The target is a nucleoside deaminase from Halobacteria.

Target sequence: MAAPNFDEFDHDAHMRETFELAREATARGDKPFGTVLVRDDTVIMSDSNRESTEDDIRRHPELHLAYRACREYDADERAAMVMYTSTEPCPMCAGGMATAGFGRVAYSVGSDEIAAFTGSEPTVRCAEILDGVSDVVGPLLNEEGRQVHQEYGW

Starting minibinder sequence: QLSDEEILFYELKPIAIRAAARASGMSSSELSASSSSLYDIFSDVKLSDEMLVEIMEEYLEFLDEWQKRN

In silico complex, binder last:
């Protein structure tokens, strides 16, 4: 089984798509979170946060896509995917992502930065939850990602 | 004190342990004692894709019920 070559993916383009999705969420009345799943450098799924407008905590985009990936792809296929997400997954979502077994997770804005924006306490980091399961990379395009949160105005 | 998201995450481990016990024939006690993380559970017991979906659906049902109560 050949290992995927994640380093050759267009990381910046995929992360920028998550910023667009995050802005779509805020325009709808949701918090600014956007997420894509990428295989072979191609976006195969995307979602924006719908937690508030659907009144459903399960509609964080990371958790939603982790569930869809489990239904639609087998373990080897999921291990060949990268999740790009505008904001570091919260612990609830990271649990679902650990079950899905993505090869890499790349985030732009860390949960420590969100805690600063919101005046809240930091939580356990997704890299700890995903240790041994997924390669966690971040921050990526941090200044651009932070701008999305600044526009929202926590 | 743990955030809500941390509390919700920690409830996934019992769900995963029950699925692993069904798949392996090991007791939940043995698996709980030998597993410190989700990675340990998933490494030690080969779970089918169908069982992983069952874990996710049980987790999602728990999250939905938690939200209705809180």
């Amino acid at each position: 089984m050949a290992a995927p070559n994640f380093d050759e993916f267009d990381h910046d383009a995929h992360m920028r798509e998550t910023f667009e999705l995050a802005r779509e969420a805020t325009a709808r009345g949701d918090k600014p979170f956007g997420t894509v799943l990428v295989r072979d450098d191609t976006v195969i799924m995307s979602d924006s946060n719908r937690e508030s407008t659907e009144d459903d905590i399960r509609r964080h985009p990371e958790l939603h896509l982790a569930y869809r990936a489990c239904r639609e792809y087998d373990a080897d296929e999921r291990a060949a995917m990268v999740m790009y997400t505008s904001t570091e997954p919260c612990p609830m979502c990271a649990g679902g992502m650990a079950t899905a077994g993505f090869g890499r997770v790349a985030y732009s804005v860390g949960s420590d930065e969100i805690a600063a924006f919101t005046g809240s306490e930091p939580t356990v980091r997704c890299a700890e939850i995903l240790d041994g399961v997924s390669d966690v990379v971040g921050p990526l395009l941090n200044e651009e990602g932070r701008q999305v949160h600044q526009e929202y105005g926590w | 004190q743990l955030s809500d998201e941390e509390i919700l995450f920690y409830e996934l481990k019992p769900i995963a342990i029950r699925a692993a016990a069904r798949a392996s024939g090991m007791s939940s006690s043995e698996l709980s004692a030998s597993s410190s993380s989700l990675y340990d559970i998933f490494s030690d017991v080969k779970l089918s894709d169908e069982m992983l979906v069952e874990i996710m659906e049980e987790y999602l049902e728990f999250l939905d019920e938690w939200q209705k109560r809180n």

All structures and effects on binding described here were computed from models of the complex, and none was measured.

The first step, Glu5Gln + Glu6Arg + Phe9Tyr + Leu60Phe, decreased predicted affinity. In the binder's first helix, Glu6 had lain against target Pro91, Thr123 and Val124 and hydrogen-bonded to the Val124 backbone, whereas arginine only rested against Val124. Gln5 lost target Pro91 and a backbone hydrogen bond to Met92. Both aromatic replacements kept the old partners, so the loosened start of the helix was the likelier cause. The starting design remained the parent, the best design so far, on which each step was built.

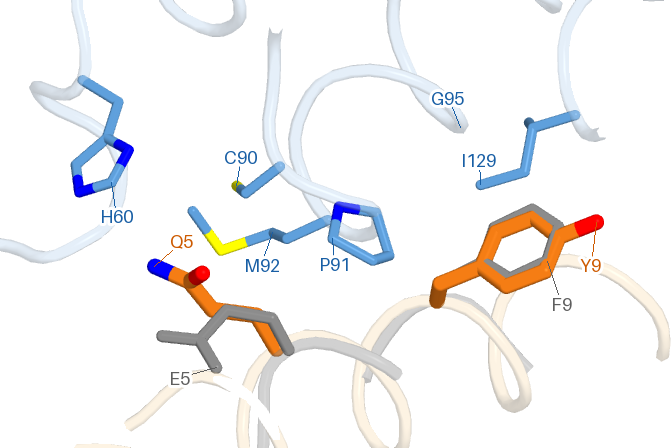
Phe9Tyr and Glu5Gln near target Cys90, Pro91, Met92 and Ile129, with old side chains gray, new ones orange and target residues blue. These views use one predicted model apiece and draw its polar contacts as dashes; the text follows the consensus of the predictions, so the two can differ.

Asp49Glu + Leu52Val + Leu63Phe + Asp64Glu, all in the fourth helix, was expected to hurt and was dropped. The longer acids preserved the salt bridges to target Arg78 and Arg58. The shorter Val52 exchanged target Thr99 for Cys70, and Phe63 exchanged target Ile57 for the target's own Leu63, suggesting a problem of hydrophobic fit more than of charge.

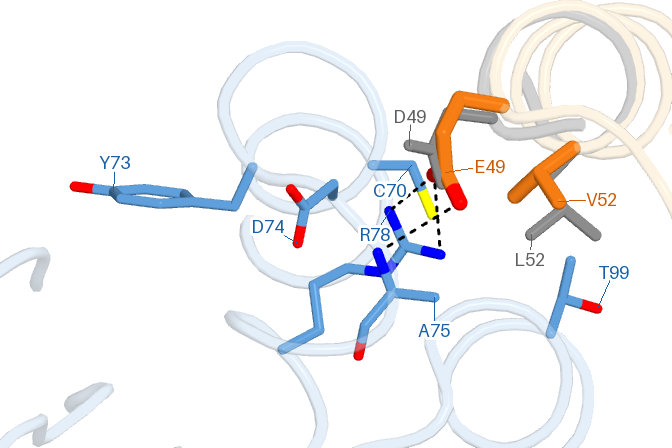
Asp49Glu and Leu52Val with target Cys70, Asp74, Ala75, Arg78 and Thr99.

Glu30Ser + Glu57Asp + Tyr59Phe + Leu63Ile left predicted affinity about the same, and the parent was kept. Binder position 30 made no lasting contact. Asp57 still hydrogen-bonded to target Tyr67 and added a salt bridge to Arg71. Phe59, lacking a hydroxyl, replaced a hydrogen bond to the target Met92 backbone with nonpolar contact, while Ile63 let go of target Ile57. Gains and losses may have cancelled.

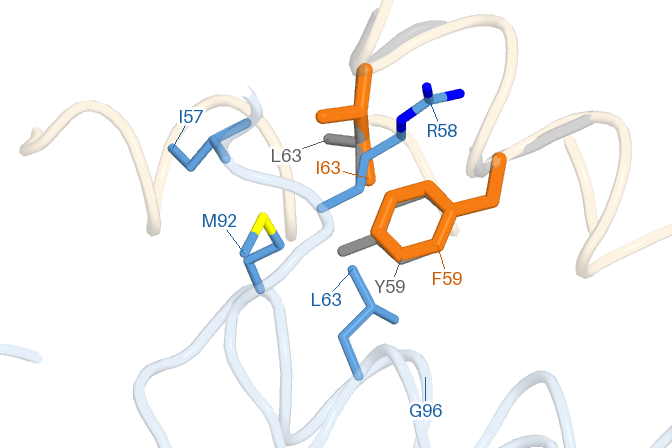
Leu63Ile and Tyr59Phe with target Ile57, Arg58, Leu63 and Met92.

Predicted affinity fell sharply with Ser3Ala + Leu12Tyr + Phe42Leu + Leu60Met, which was discarded. Ala3 and Met60 behaved like the residues they replaced. Tyr12 added a hydrogen bond to target Thr99, while Leu42, in the third helix, moved from Thr99 to Ala98. Binder Glu5 and Glu6 both lost target Pro91, so the bulky tyrosine may have displaced the first helix.

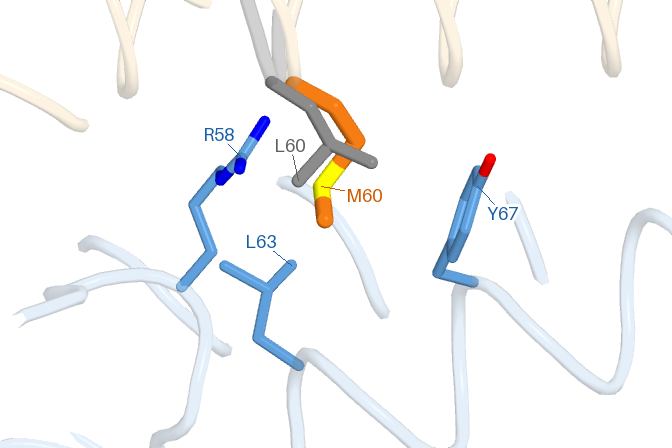
Leu60Met with target Arg58, Leu63 and Tyr67.

Asp49Val + Glu57Leu + Tyr59Asn + Leu60Gln was expected to be a much weaker binder and was also dropped. It could not be placed reliably on the target, leaving its contacts unknown. It removed the acids that had engaged target Arg78 and Tyr67, and put polar amides where large hydrophobic side chains had met target Leu63.

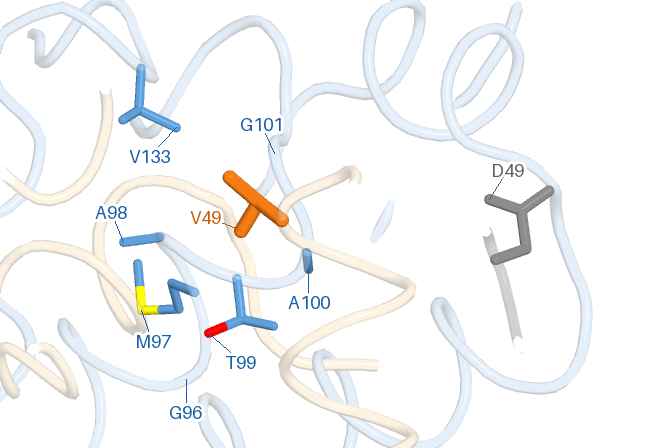
Asp49Val, with the variant laid onto the parent's pose, and target Gly96 to Gly101 and Val133.

Tyr39Glu + Leu52Tyr + Leu60Trp + Leu63Phe was predicted to be harmful, so the parent stood. All the new side chains kept the old partners, including target Arg58, Leu63 and Tyr67 for Trp60. Farther away, binder Glu6 lost its hold on target Val124, and binder Glu5 came near the like charge of target Glu51. The added aromatic bulk may have shifted the whole binder.

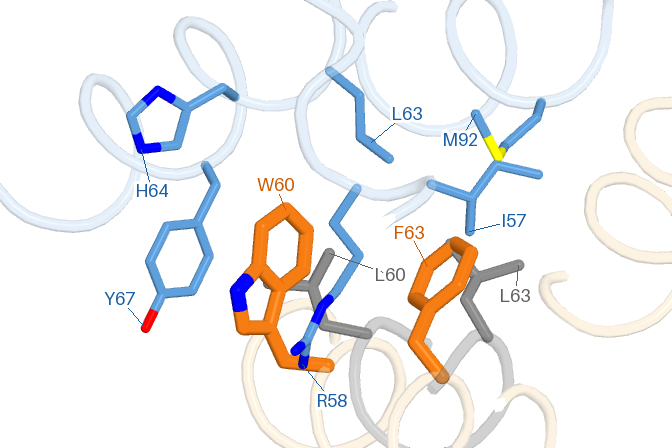
Leu63Phe and Leu60Trp with target Ile57, Arg58, Leu63, Tyr67 and Met92.

Leu8Ser + Leu12Asn + Tyr39His + Leu63Trp lowered predicted affinity greatly and was not kept. Leu8 had covered target Met92, which the small serine no longer did. Asn12 and His39 formed hydrogen bonds to the backbone of target Gly95 and Gly132, and Trp63 kept the leucine's partners. Those bonds apparently could not make up for a thinner hydrophobic face on the first helix, where binder Glu5 and Phe9 also lost contacts.

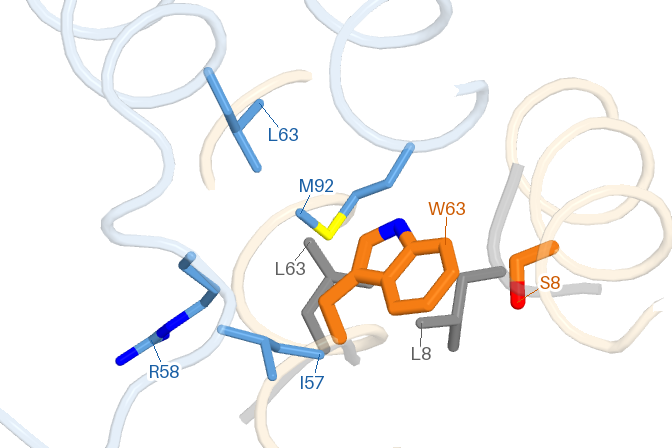
Leu63Trp and Leu8Ser with target Ile57, Arg58, Leu63 and Met92.

Leu12Phe + Leu38Ile + Leu52Met + Met56Gln gave a weaker predicted binder and was set aside. Met56 had nestled among Ala66, Tyr67, Cys70, Gly96 and Thr99, between two target helices. Glutamine hydrogen-bonded to Ala66, Gly96 and Thr99 but lost Tyr67. Phe12 and Ile38 gained contact with target Ala98, and Met52 stayed on Thr99. Burying an amide costs it its bonds to water, which may have outweighed these gains.

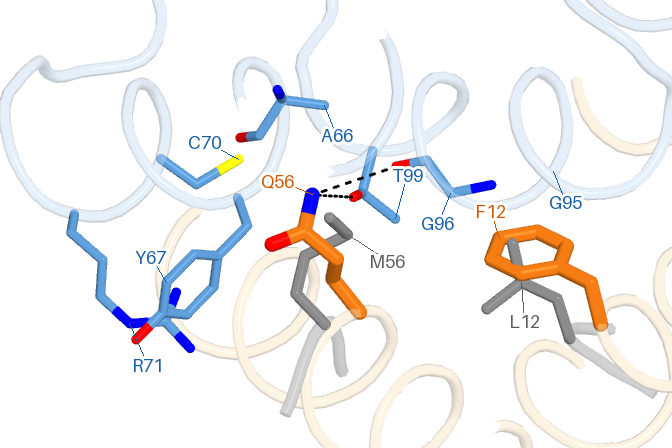
Met56Gln and Leu12Phe with target Ala66, Tyr67, Cys70, Gly95, Gly96 and Thr99.

A large drop in predicted affinity followed Glu6Leu + Leu12Phe + Leu38Phe + Glu57Leu, and the parent was unchanged. Leucine side chains cannot form hydrogen bonds, and those from Glu6 to target Val124 and from Glu57 to target Tyr67 both disappeared. Phe12 still touched only target Gly95, while Phe38 reached Ala98 and Ile129. Extra hydrophobic surface seemed a poor substitute for the polar links.

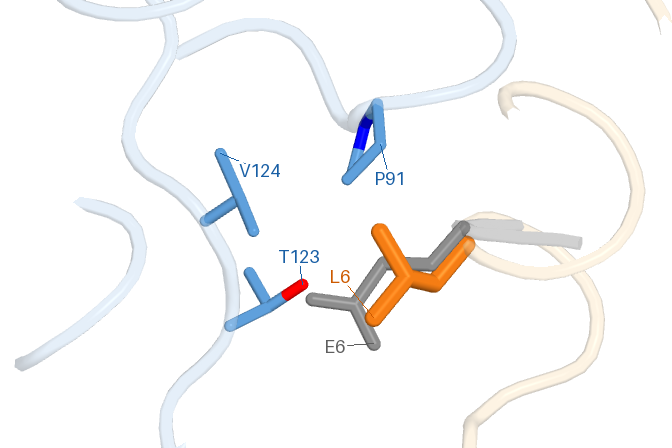
Glu6Leu with target Pro91, Thr123 and Val124.

Leu8Asn + Phe9Tyr + Leu12Val + Glu57Asp was expected to hurt badly and was rejected. Asn8 left target Met92, and Tyr9 kept only Ile129 of the phenylalanine's partners, losing Pro91 and Gly95. Val12 stayed on target Gly95, but Asp57 only grazed Tyr67 and Arg71. Tyr9 and Asp57 had each held their contacts in earlier steps, which cast suspicion on the smaller residues at 8 and 12.

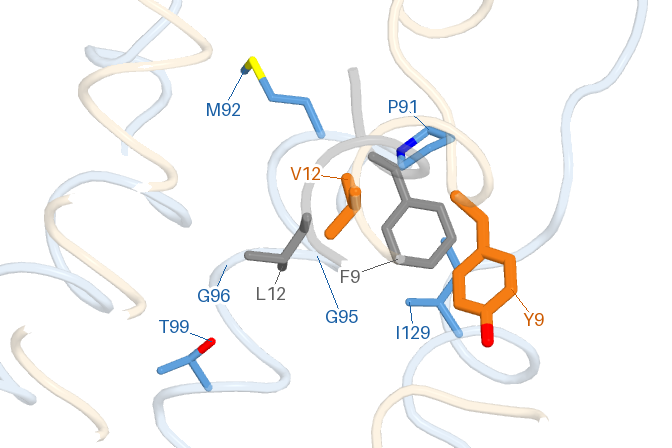
Phe9Tyr and Leu12Val with target Pro91, Met92, Gly95 and Ile129.

Predicted affinity rose with Glu5Ser + Lys13Leu + Ser29Glu + Val53Leu, which became the parent. Ser5 kept the glutamate's contacts with target Cys90, Pro91 and Met92 and added a hydrogen bond to the Met92 backbone, well within reach of a short hydroxyl side chain. Leu53 extended to target Tyr67 while retaining Cys70 and Arg71, although binder Glu57 lost its hydrogen bond to Tyr67. Positions 13 and 29 made no lasting contact, and no single mutation could be credited.

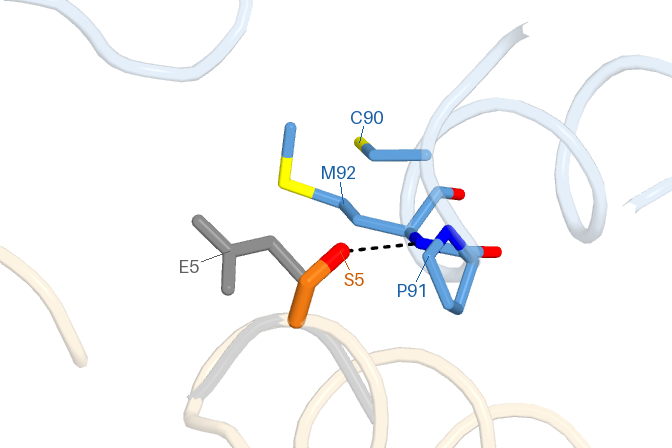
Glu5Ser with target Cys90, Pro91 and Met92.

Ser5Glu + Met26Arg + Leu53Val + Tyr59Phe was predicted to be harmless but no improvement, so the parent stayed. The reversions at 5 and 53 removed the contacts just gained, while binder Glu57 recovered its bond to target Tyr67. Phe59 lay against target Leu63 and Met92, and the loop residue Arg26 stayed off the target. Neither Ser5 nor Leu53 therefore seemed essential, and the contacts did not fully explain the earlier gain.

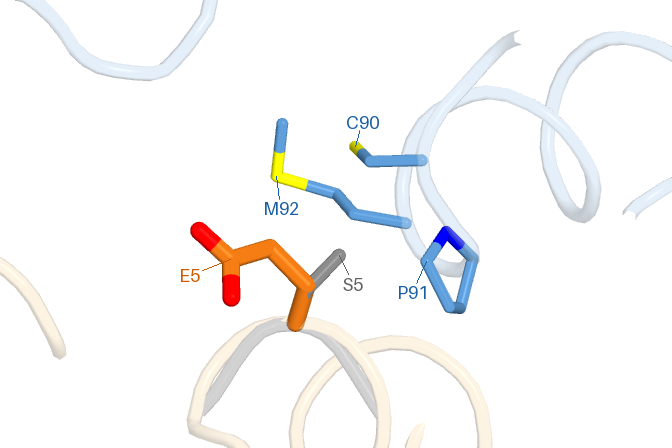
Ser5Glu with target Cys90, Pro91 and Met92.

With Ser5Asp + Leu12Gly + Leu53Ala + Glu57Phe, predicted affinity decreased steeply, and the variant was dropped. No dependable complex emerged. Glycine and alanine removed most of the side-chain bulk that had met target Gly95, Cys70 and Arg71, and glycine also tends to destabilize a helix. Either effect could have contributed, as could the new charge at 5 or the ring at 57.

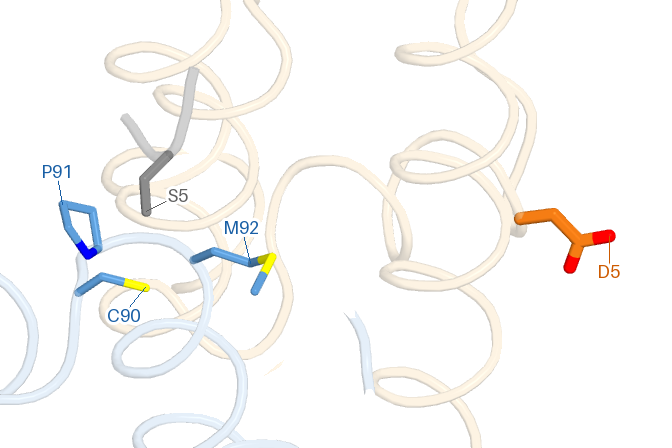
Ser5Asp, with the variant laid onto the parent's pose, beside target Cys90, Pro91 and Met92.

Glu6Tyr + Phe9Thr + Tyr39Asn + Leu52Met was expected to be a weaker binder and was not carried forward. Tyr6 lost target Thr123 and the hydrogen bond to Val124. Thr9 bonded to the backbone of target Pro91 and Met92 but no longer covered Gly95, and binder Leu8 came off Met92. Asn39 and Met52 kept the old partners, again pointing to the first helix.

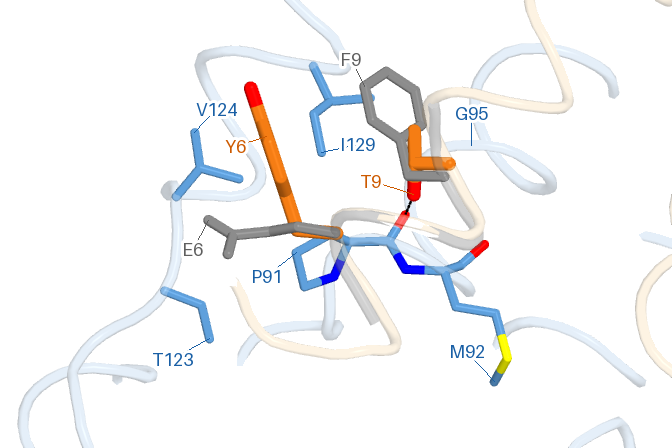
Phe9Thr and Glu6Tyr with target Pro91, Met92, Gly95, Thr123, Val124 and Ile129.

Leu8Glu + Leu12Glu + Glu57Arg + Leu60Thr was predicted to be very harmful and was discarded. Its position on the target was too uncertain to read contacts from. The mutations put charges where leucines had covered target Met92 and Gly95, brought a positive side chain near target Arg71, and shortened the residue that had spanned target Arg58, Leu63 and Tyr67.

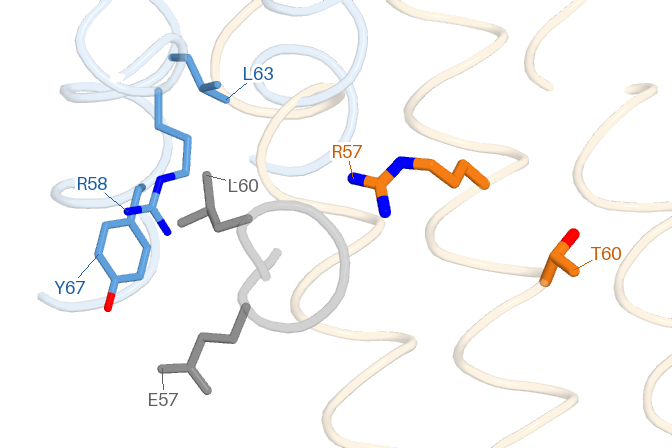
Leu60Thr and Glu57Arg, with the variant laid onto the parent's pose, beside target Arg58, Leu63 and Tyr67.

Tyr39Gly + Asp49Ser + Met51Asp + Leu60Met increased predicted affinity and became the parent. Ser49 kept the hydrogen bond to the target Ala75 backbone and gave up the salt bridge to Arg78, but also removed a negative charge from beside target Asp74. Gly39 largely withdrew from the target, Asp51 made no lasting contact, and Met60 kept the leucine's partners. Binder Met56 gained target Cys70, Tyr59 gained Gly96 and Glu57 bonded to Tyr67 again. The fourth helix may have seated better, though the mutation responsible was not isolated.

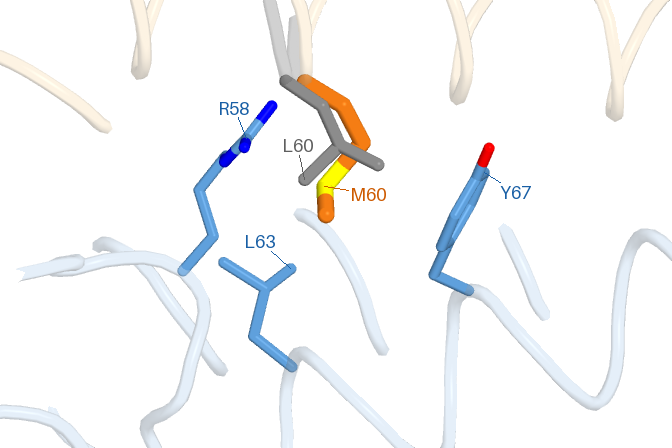
Leu60Met with target Arg58, Leu63 and Tyr67.

Predicted affinity fell a long way with Leu8Ile + Phe9Ile + Met56Lys + Gln67Leu, which was dropped. The model gave no trustworthy placement. Lys56 would have carried a charge into the largely nonpolar site between the target helices, and Leu67 could not supply the glutamine's side-chain hydrogen bonds to the target loop at Asp55 and Ile57. The isoleucines also reshaped the face that had met target Pro91 and Met92.

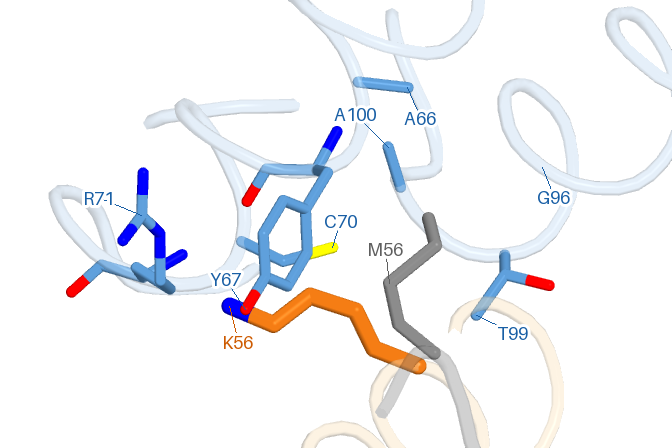
Met56Lys, with the variant laid onto the parent's pose, among target Ala66, Tyr67, Cys70, Gly96 and Thr99.

Gly39Glu + Ser49Asp + Asp51Gln + Met56Leu was expected to hurt, and the parent was retained. Glu39 touched target Gly132 and Val133, Gln51 stayed clear, and Asp49 restored the Arg78 salt bridge along with the contact to Asp74. The shorter, branched Leu56 missed target Ala66, while binder Tyr59 lost Gly96 and its bond to Met92. Methionine's reach may have mattered more than the salt bridge.

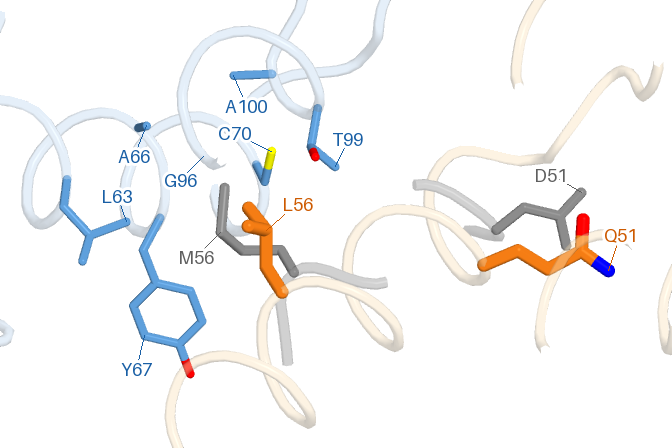
Met56Leu and Asp51Gln with target Ala66, Tyr67, Cys70, Gly96 and Thr99.

Glu6Pro + Leu8Met + Leu53Gly + Met60Leu gave a far weaker predicted binder and was not kept. Met8 and Leu60 preserved the old contacts, but Gly53 lost target Cys70 and Arg71. Pro6 only brushed the glutamate's former partners, and neighboring Ser5 lost target Cys90, Pro91 and its backbone bond to Met92. Proline, which lacks a backbone NH, probably disturbed that end of the helix.

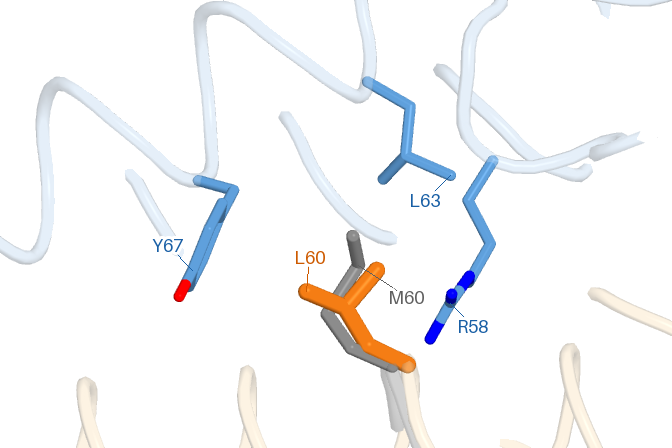
Met60Leu with target Arg58, Leu63 and Tyr67.

The best design overall, expected to be a stronger binder than the start, carried Glu5Ser + Lys13Leu + Ser29Glu + Tyr39Gly + Asp49Ser + Met51Asp + Val53Leu + Leu60Met, and its interface was modelled with confidence.

Final sequence: QLSDSEILFYELLPIAIRAAARASGMSSEELSASSSSLGDIFSDVKLSSEDLLEIMEEYMEFLDEWQKRN

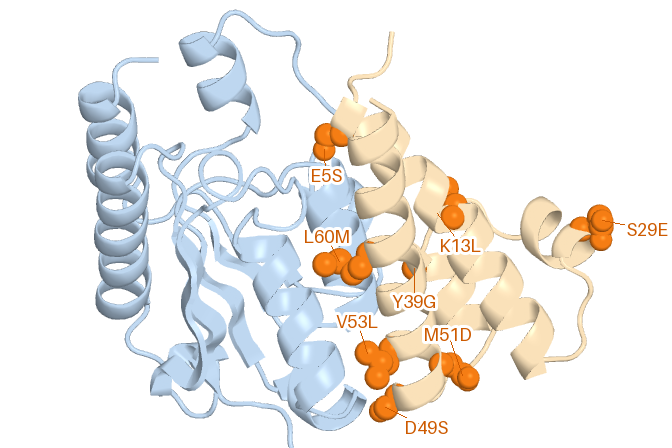
The whole final complex, with the target pale blue, the binder pale orange and the side chains that differ from the start as orange spheres.

Although mutations were only tested in groups, the predictions favored a largely hydrophobic interface built on the first and fourth helices. In the first, they favored Leu8, Phe9 and Leu12 over target Pro91, Met92 and Gly95, Glu6 bonding to the target Val124 backbone, and serine or glutamate at 5. In the fourth, they favored Met56 between the target helices, Leu52 on target Thr99, leucine or valine at 53, tyrosine or phenylalanine at 59, methionine or leucine at 60, and leucine or isoleucine at 63. The best design also kept polar links from Ser49, Glu57, Asp64 and Gln67 to target Ala75, Tyr67, Arg58 and Asp55, respectively, while Tyr39 and the salt bridge from position 49 were dispensable.

The predictions disfavored variants with polar or charged residues at binder positions 8, 12 and 56, aromatic rings at 12, 60 and 63, any tested replacement of Glu6, or glycine or proline at 6, 12 and 53. New hydrogen bonds generally did not rescue predicted affinity when hydrophobic fit was lost.